User: Which surface of this Pseudomonas cupin type-2 domain-containing protein does the minibinder cover?

Target: MLCNNGIPHQKKNTGQTSGSNFSQQGHPDMPYRLLITAALIALTGNAVAQQASPTVESRVLLKSKTSWDGTPYIAYPKGQPELTVLKINIPANTALKWHSHPIPNAAYVASGEITVEKRDSNKEIRLKKGDALAERVDIVHRGKTGDTPVELIVFYAATEATPLSQ

Starting binder: QNPPEPLSEERVSELVRAAEEASSPEEREEVAERIYKATDHLVQNPDQARRLARALEILVERGGIDEEDARLYIRVYRSRAERLEAAAQ

In silico complex, binder last:
Amino acid sequence: MLCNNGIPHQKKNTGQTSGSNFSQQGHPDMPYRLLITAALIALTGNAVAQQASPTVESRVLLKSKTSWDGTPYIAYPKGQPELTVLKINIPANTALKWHSHPIPNAAYVASGEITVEKRDSNKEIRLKKGDALAERVDIVHRGKTGDTPVELIVFYAATEATPLSQ
Amino acid sequence: QNPPEPLSEERVSELVRAAEEASSPEEREEVAERIYKATDHLVQNPDQARRLARALEILVERGGIDEEDARLYIRVYRSRAERLEAAAQ
């Protein structure tokens, strides 16, 4: 529960309209493209049967010495390690309480979207399914949802003596 | 993205002095908010972080501010100091 901020609710209007995407066109079409397509169909029939076998693939979702706002991480906390992974479900139209983390942590958006905002600046970041975030340590922030709920997986490089948030 | 700017010693000293000199509840709340906003800067010296936490403690002791907010930020600055000290070892 927020105690009493001055009331200027700032609508975080990050709507961006960009006309930078357009289709490439203008190549002359030739009526005999169907003949080429027919040959491709024969090849693609066999090519579908030749789909590559699954392989082990990996993709880096997050590798950073800095949090999302550019702040360098300082150090992992000292003490007995106690790795913690939370699954957090946040309903639509919800703003979490202002809080901070004393521990390096990373969030992954499993579904939905969320905005993370810092209390004491105009900085925020919007995340969608598949995004990973290097969260800021020792800053007052919160997550909030719009019209859709979000599911987060959050990893904390915690220790036995240190709370996940404060 | 642009990293936050370092918090200068001049700015820390100004905030500490302002906290010591604030004489009304309104002034104390205004100084507290300035110290809160300074959390968005890089604090690279544990002594600076502890002095800012102490400044907020002074404001809490004198009263008239939102103590829940102030205690949240006292913890933030103390945690930064501890992390900076740990990294220096």

Model: Mostly loops, including the target's Asp69 to Lys78, Arg119 to Asp120, and Arg136 to Val140. The binder meets them chiefly with helices 2 and 4. All structures and binding outcomes here are computed, not measured, and may be mistaken.

User: The first round is T39E, in helix 2, where the binder's Thr39 has a backbone hydrogen bond with the target's Arg136. What happens?

Model: It ranks about the same, so the starting design remains the template, the best so far. Glutamate forms a salt bridge with the target's Lys118 and contacts Ile139 and Val140, but repulsion from nearby Asp120 may offset that.

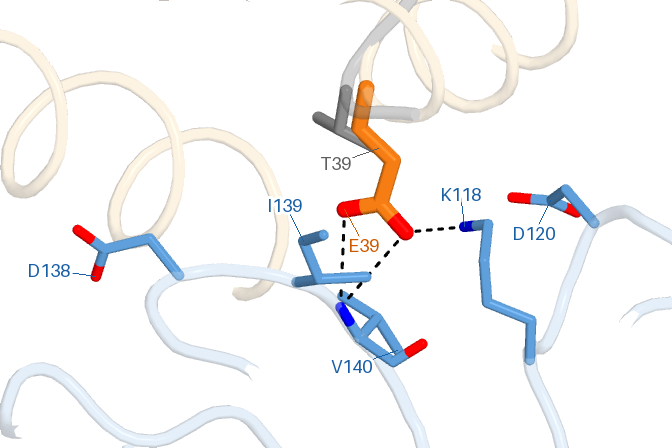
T39E, old side chain gray and new orange, with target Lys118, Asp120, Ile139 and Val140 in blue. Each close-up shows one of several predicted models, with close polar atoms joined by dashes; the description keeps to bonds found in a majority of the models.

User: What about Y36F? Tyr36, also in helix 2, only grazes the target's Asp120.

Model: This ranks better and becomes the template. Phenylalanine touches Asp120 just as lightly, so contacts don't explain the gain.

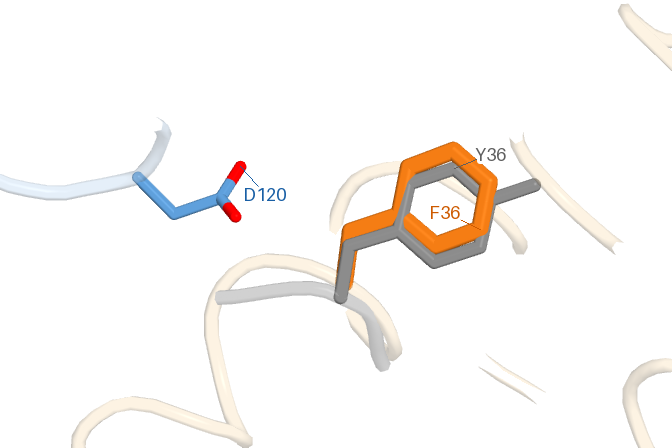
Y36F beside target Asp120.

User: In helix 4, Arg75 rests against the target's Gln166. How does R75S fare?

Model: It is expected to be a far weaker binder and is dropped. The prediction cannot place it reliably; serine may be too short to reach Gln166.

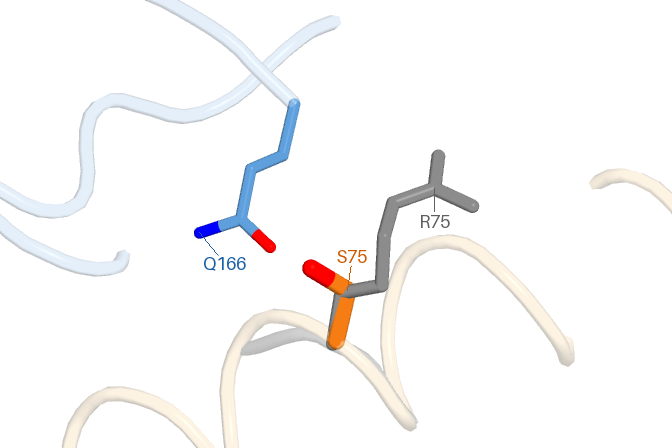
R75S overlaid on the earlier pose, with target Gln166.

User: And A87F, where the alanine ending helix 4 brushes the target's Ile74 and Ala75?

Model: The ranking holds level, and alanine stays. The ring lies against both residues, but this peripheral contact apparently adds little.

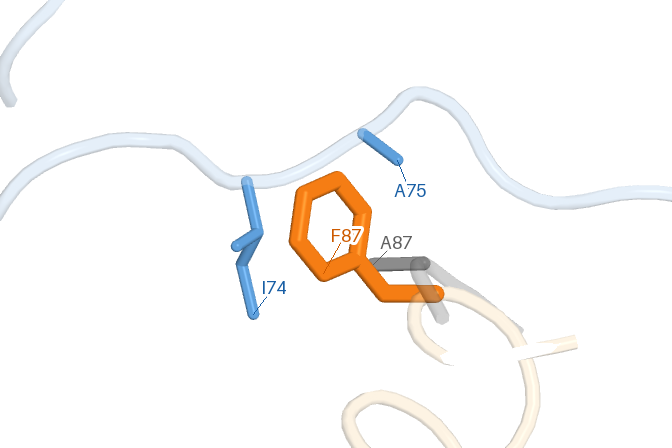
A87F with target Ile74 and Ala75.

User: Next come K37H and R80K together. Lys37 in helix 2 skims the target's Asp120, while Arg80 in helix 4 hydrogen-bonds with Asp138 near Arg136.

Model: The pair ranks far worse and is discarded. His37 bonds to Asp120's backbone, but Lys80 retains only part of arginine's hydrogen bonding, and Thr39 loses its bond with Arg136. Either substitution could be responsible.

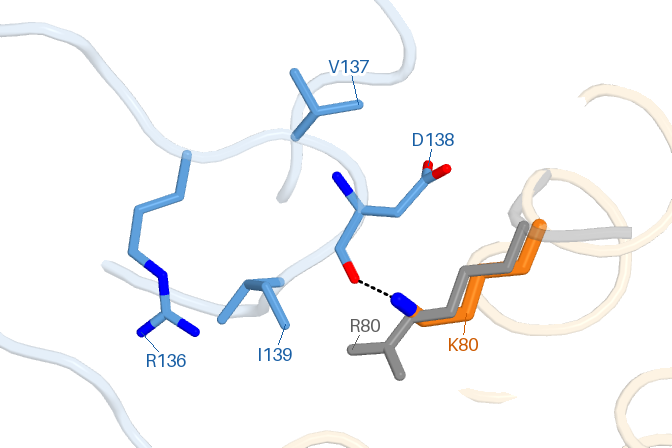
R80K with target Arg136, Val137 and Asp138.

User: What of T39K with L84S? Thr39 bonds with the target's Arg136, and Leu84 in helix 4 leans on Ile74.

Model: Predicted binding is far weaker, so neither is kept. No dependable pose emerges. Lysine might repel the target's Lys118, or serine might sacrifice a hydrophobic contact.

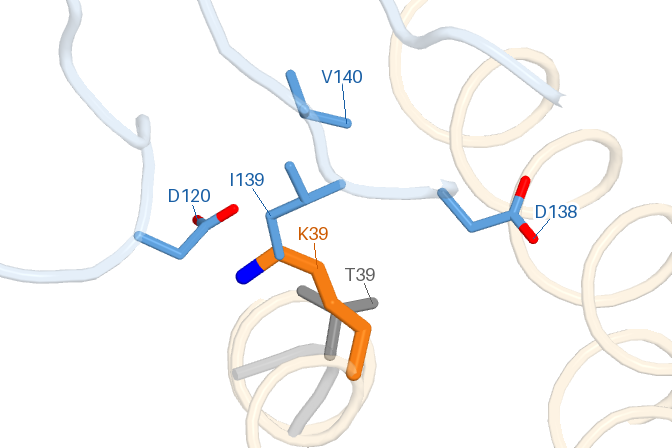
T39K overlaid on the earlier pose, with target Asp120, Asp138, Ile139 and Val140.

User: Asp40 in helix 2 forms salt bridges with the target's Lys118 and Lys123, close to its Asp69. What does D40Y do?

Model: The rank hardly moves, and the template stands. Tyrosine contacts both lysines and Ser121, with a backbone hydrogen bond to Arg136, perhaps compensating for the lost salt bridges.

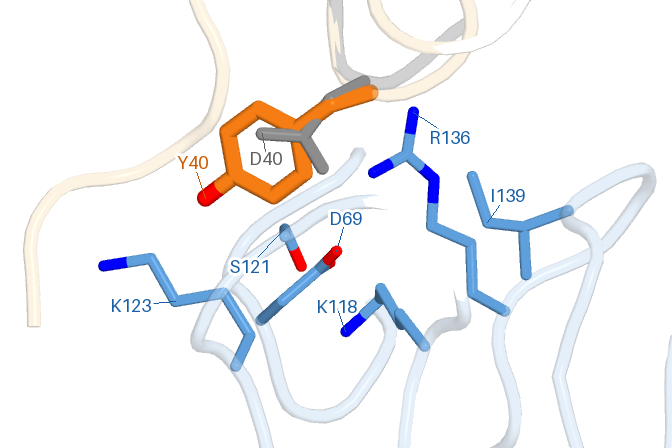
D40Y with target Lys118, Ser121, Lys123 and Arg136.

User: How about H41Q? This loop histidine has only glancing contact with the target's Arg136.

Model: A stronger binder is expected, and Gln41 joins Phe36 in the template. Its contact with Arg136 remains marginal, leaving the cause unclear.

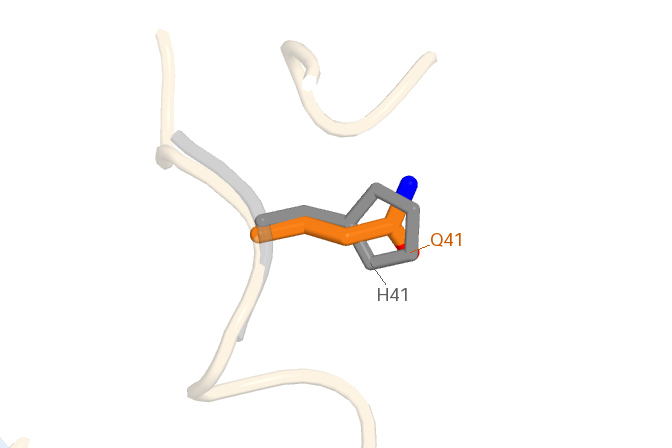
Close-up of H41Q.

User: D69G and V76I both alter helix 4. The binder's Asp69 pairs with the target's Arg119, and Val76 sits against Asp138.

Model: Together they rank far worse and are set aside. Glycine loses the salt bridge. Isoleucine additionally reaches the target's Ser100, Ile139 and Val140, but Leu72 leaves the target's Trp98 and His99, and Arg75 leaves Gln166. Glycine's flexibility or isoleucine's bulk may unsettle the helix.

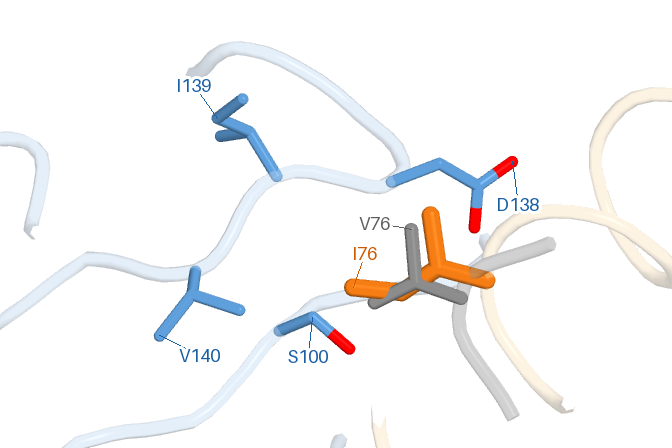
V76I with target Ser100, Asp138, Ile139 and Val140.

User: Then P4H with E68M? Pro4, in the opening loop, touches the target's Asp69 and Thr71; Glu68 in helix 4 has no lasting contact.

Model: This combination ranks far worse, and the template is unchanged. Histidine hydrogen-bonds to both target residues, while methionine stays clear of the target. The contacts explain nothing of the loss, and neither substitution can be singled out.

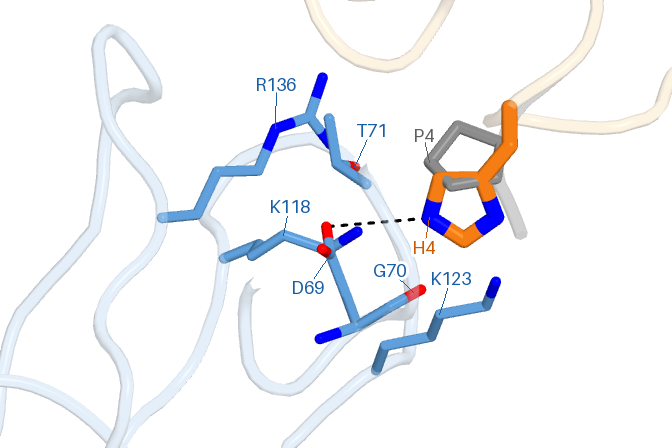
P4H with target Asp69, Gly70 and Thr71.

User: Leu72 in helix 4 nestles against the target's Trp98, His99 and Val140. What comes of L72M?

Model: Expected binding is much the same, so leucine remains. Methionine loses His99 but keeps Trp98 and Val140, suggesting that a similar hydrophobic side chain suffices.

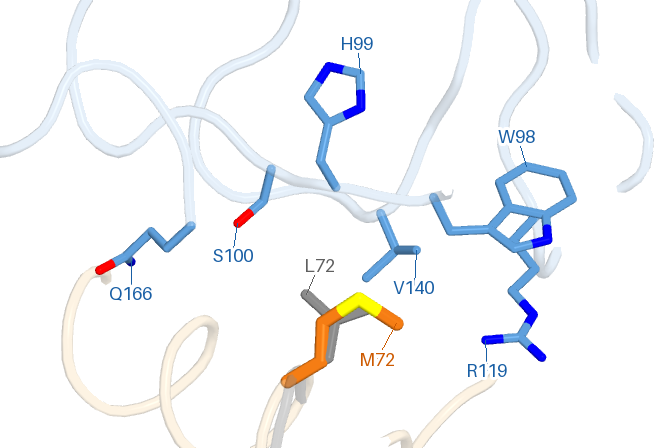
L72M with target Trp98, His99 and Val140.

User: Consider Y73W plus S79V, in helix 4. Tyr73 hydrogen-bonds to the target's Asp120 and touches Val140; Ser79 hydrogen-bonds to Asp138.

Model: The variant ranks far worse and goes no further. Its position on the target is uncertain. Both substitutions remove a hydroxyl that served an aspartate, a plausible cause, though their effects cannot be separated.

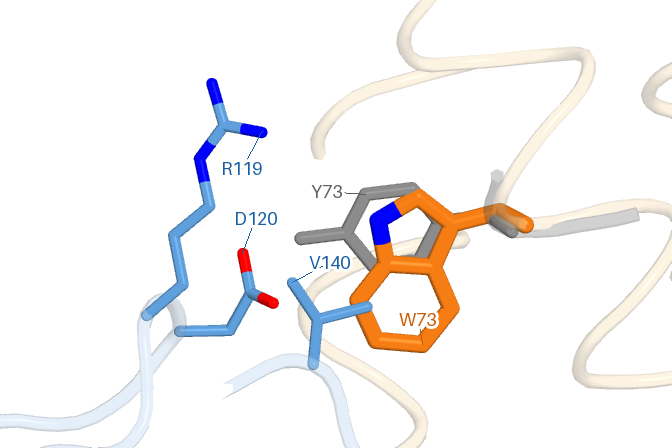
Y73W overlaid on the earlier pose, with target Arg119, Asp120 and Val140.

User: What does T39Y do, given Thr39's backbone bond with the target's Arg136?

Model: It is expected to be a far weaker binder, so threonine stays. Tyrosine preserves that bond and adds contact with Asp138, yet Leu72 loses the target's His99 and Ala86 loses a bond with its Lys78. The rigid ring may shift the binder.

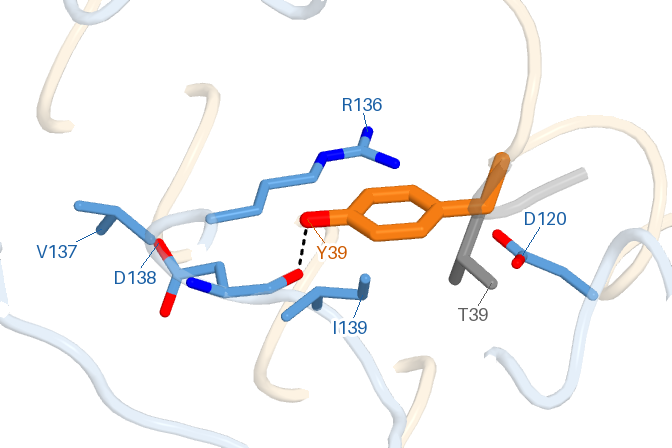
T39Y with target Arg136 and Asp138.

User: And F36K, replacing the phenylalanine that lightly touches the target's Asp120?

Model: Lysine ranks far worse and is rejected. It forms no salt bridge, merely grazing Asp120. Since phenylalanine outranks both tyrosine and lysine, a nonpolar ring may support the binder's own fold.

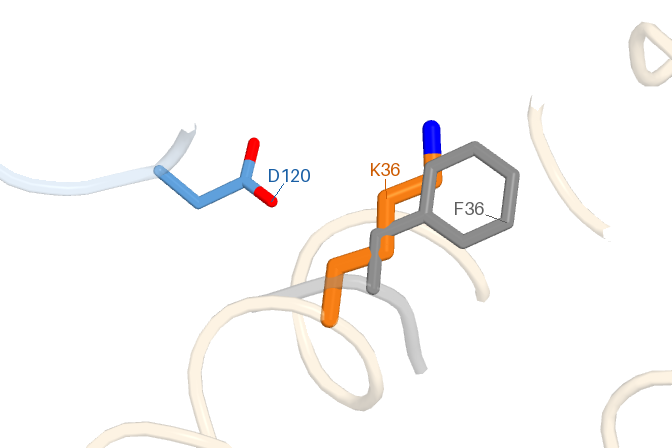
F36K beside target Asp120.

User: How does P4E affect things, with Pro4 lying against the target's Asp69 and Thr71?

Model: There is no real change in rank, and proline is retained. Glutamate makes no persistent contact, and Leu84 loses the target's Ile74, so these edge contacts seem dispensable.

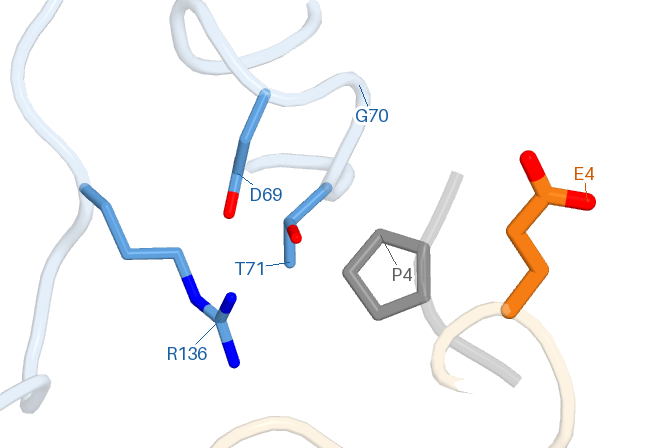
P4E with target Asp69, Gly70 and Thr71.

User: What about D69Q, at the binder aspartate that bridges to the target's Arg119?

Model: It ranks on a par with the template, which stays. Glutamine only brushes Arg119, but the binder's Glu33 gains a salt bridge and Tyr73 a hydrogen bond with that arginine, possibly making up the difference.

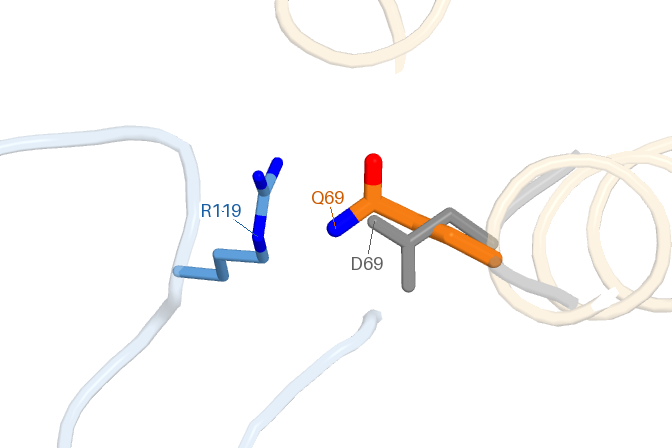
D69Q beside target Arg119.

User: Arg80 hydrogen-bonds with the target's Asp138 and sits near its Arg136. What follows from R80E?

Model: The variant ranks far worse and is left behind. It has no trustworthy pose. Glutamate's side chain cannot donate arginine's hydrogen bonds and probably repels Asp138.

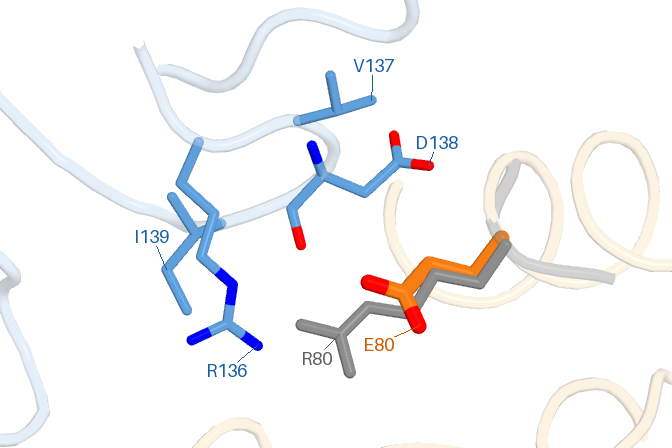
R80E overlaid on the earlier pose, with target Arg136 and Asp138.

User: And V16A with T39S? Val16 in helix 1 has no regular target contact, and Thr39 has its backbone bond with the target's Arg136.

Model: The pair ranks better, and both enter the template. Serine keeps the bond and alanine stays off the interface. The binder's Gln1 gains the target's Trp68, while Pro4 loses Thr71 and Leu72 loses His99. Smaller side chains may let the binder settle differently, but neither earns the credit alone.

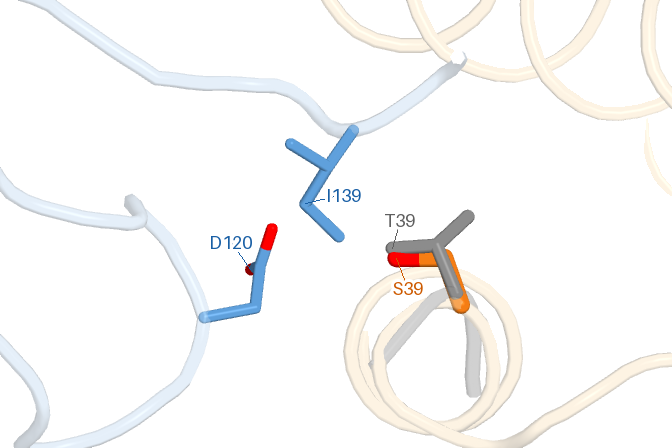
T39S with target Asp120 and Ile139.

User: Which design is best overall?

Model: That last one, carrying V16A, Y36F, T39S and H41Q. It ranks far better than the start, and its interface is predicted with confidence.

Final binder: QNPPEPLSEERVSELARAAEEASSPEEREEVAERIFKASDQLVQNPDQARRLARALEILVERGGIDEEDARLYIRVYRSRAERLEAAAQ

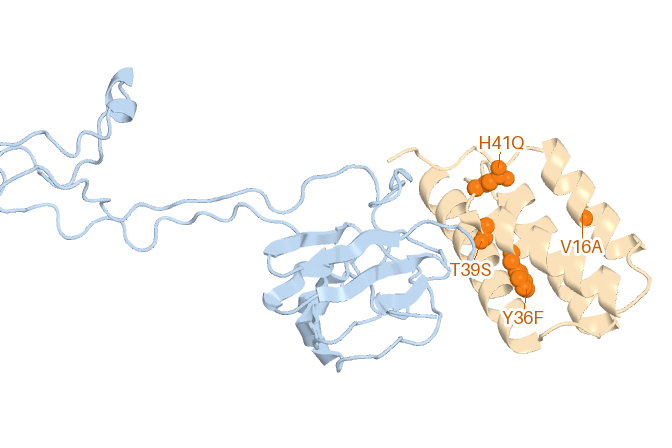
The final complex, target pale blue and binder pale orange, with substituted side chains as orange spheres.

User: So what does this target want from a binder?

Model: The predictions favor preserving helix 4. The binder's Ser79, Arg80 and Arg83 offer hydrogen bonds and positive charge to the target's Asp138, with Val76 alongside. Tyr73 gives a hydroxyl to the target's Asp120, Arg75 reaches Gln166, and leucine or methionine at 72 covers Trp98 and Val140. Of these, only positions 72, 75 and 80 are varied alone.

Around helix 2, the predictions favor Phe36, Gln41 and a small residue at 39, with serine's support coming only alongside Ala16. The binder's salt bridges from positions 40 and 69 appear individually replaceable. Avoid lysine at 36, tyrosine at 39, serine at 75 and glutamate at 80, and don't assume that extra contacts mean stronger predicted binding.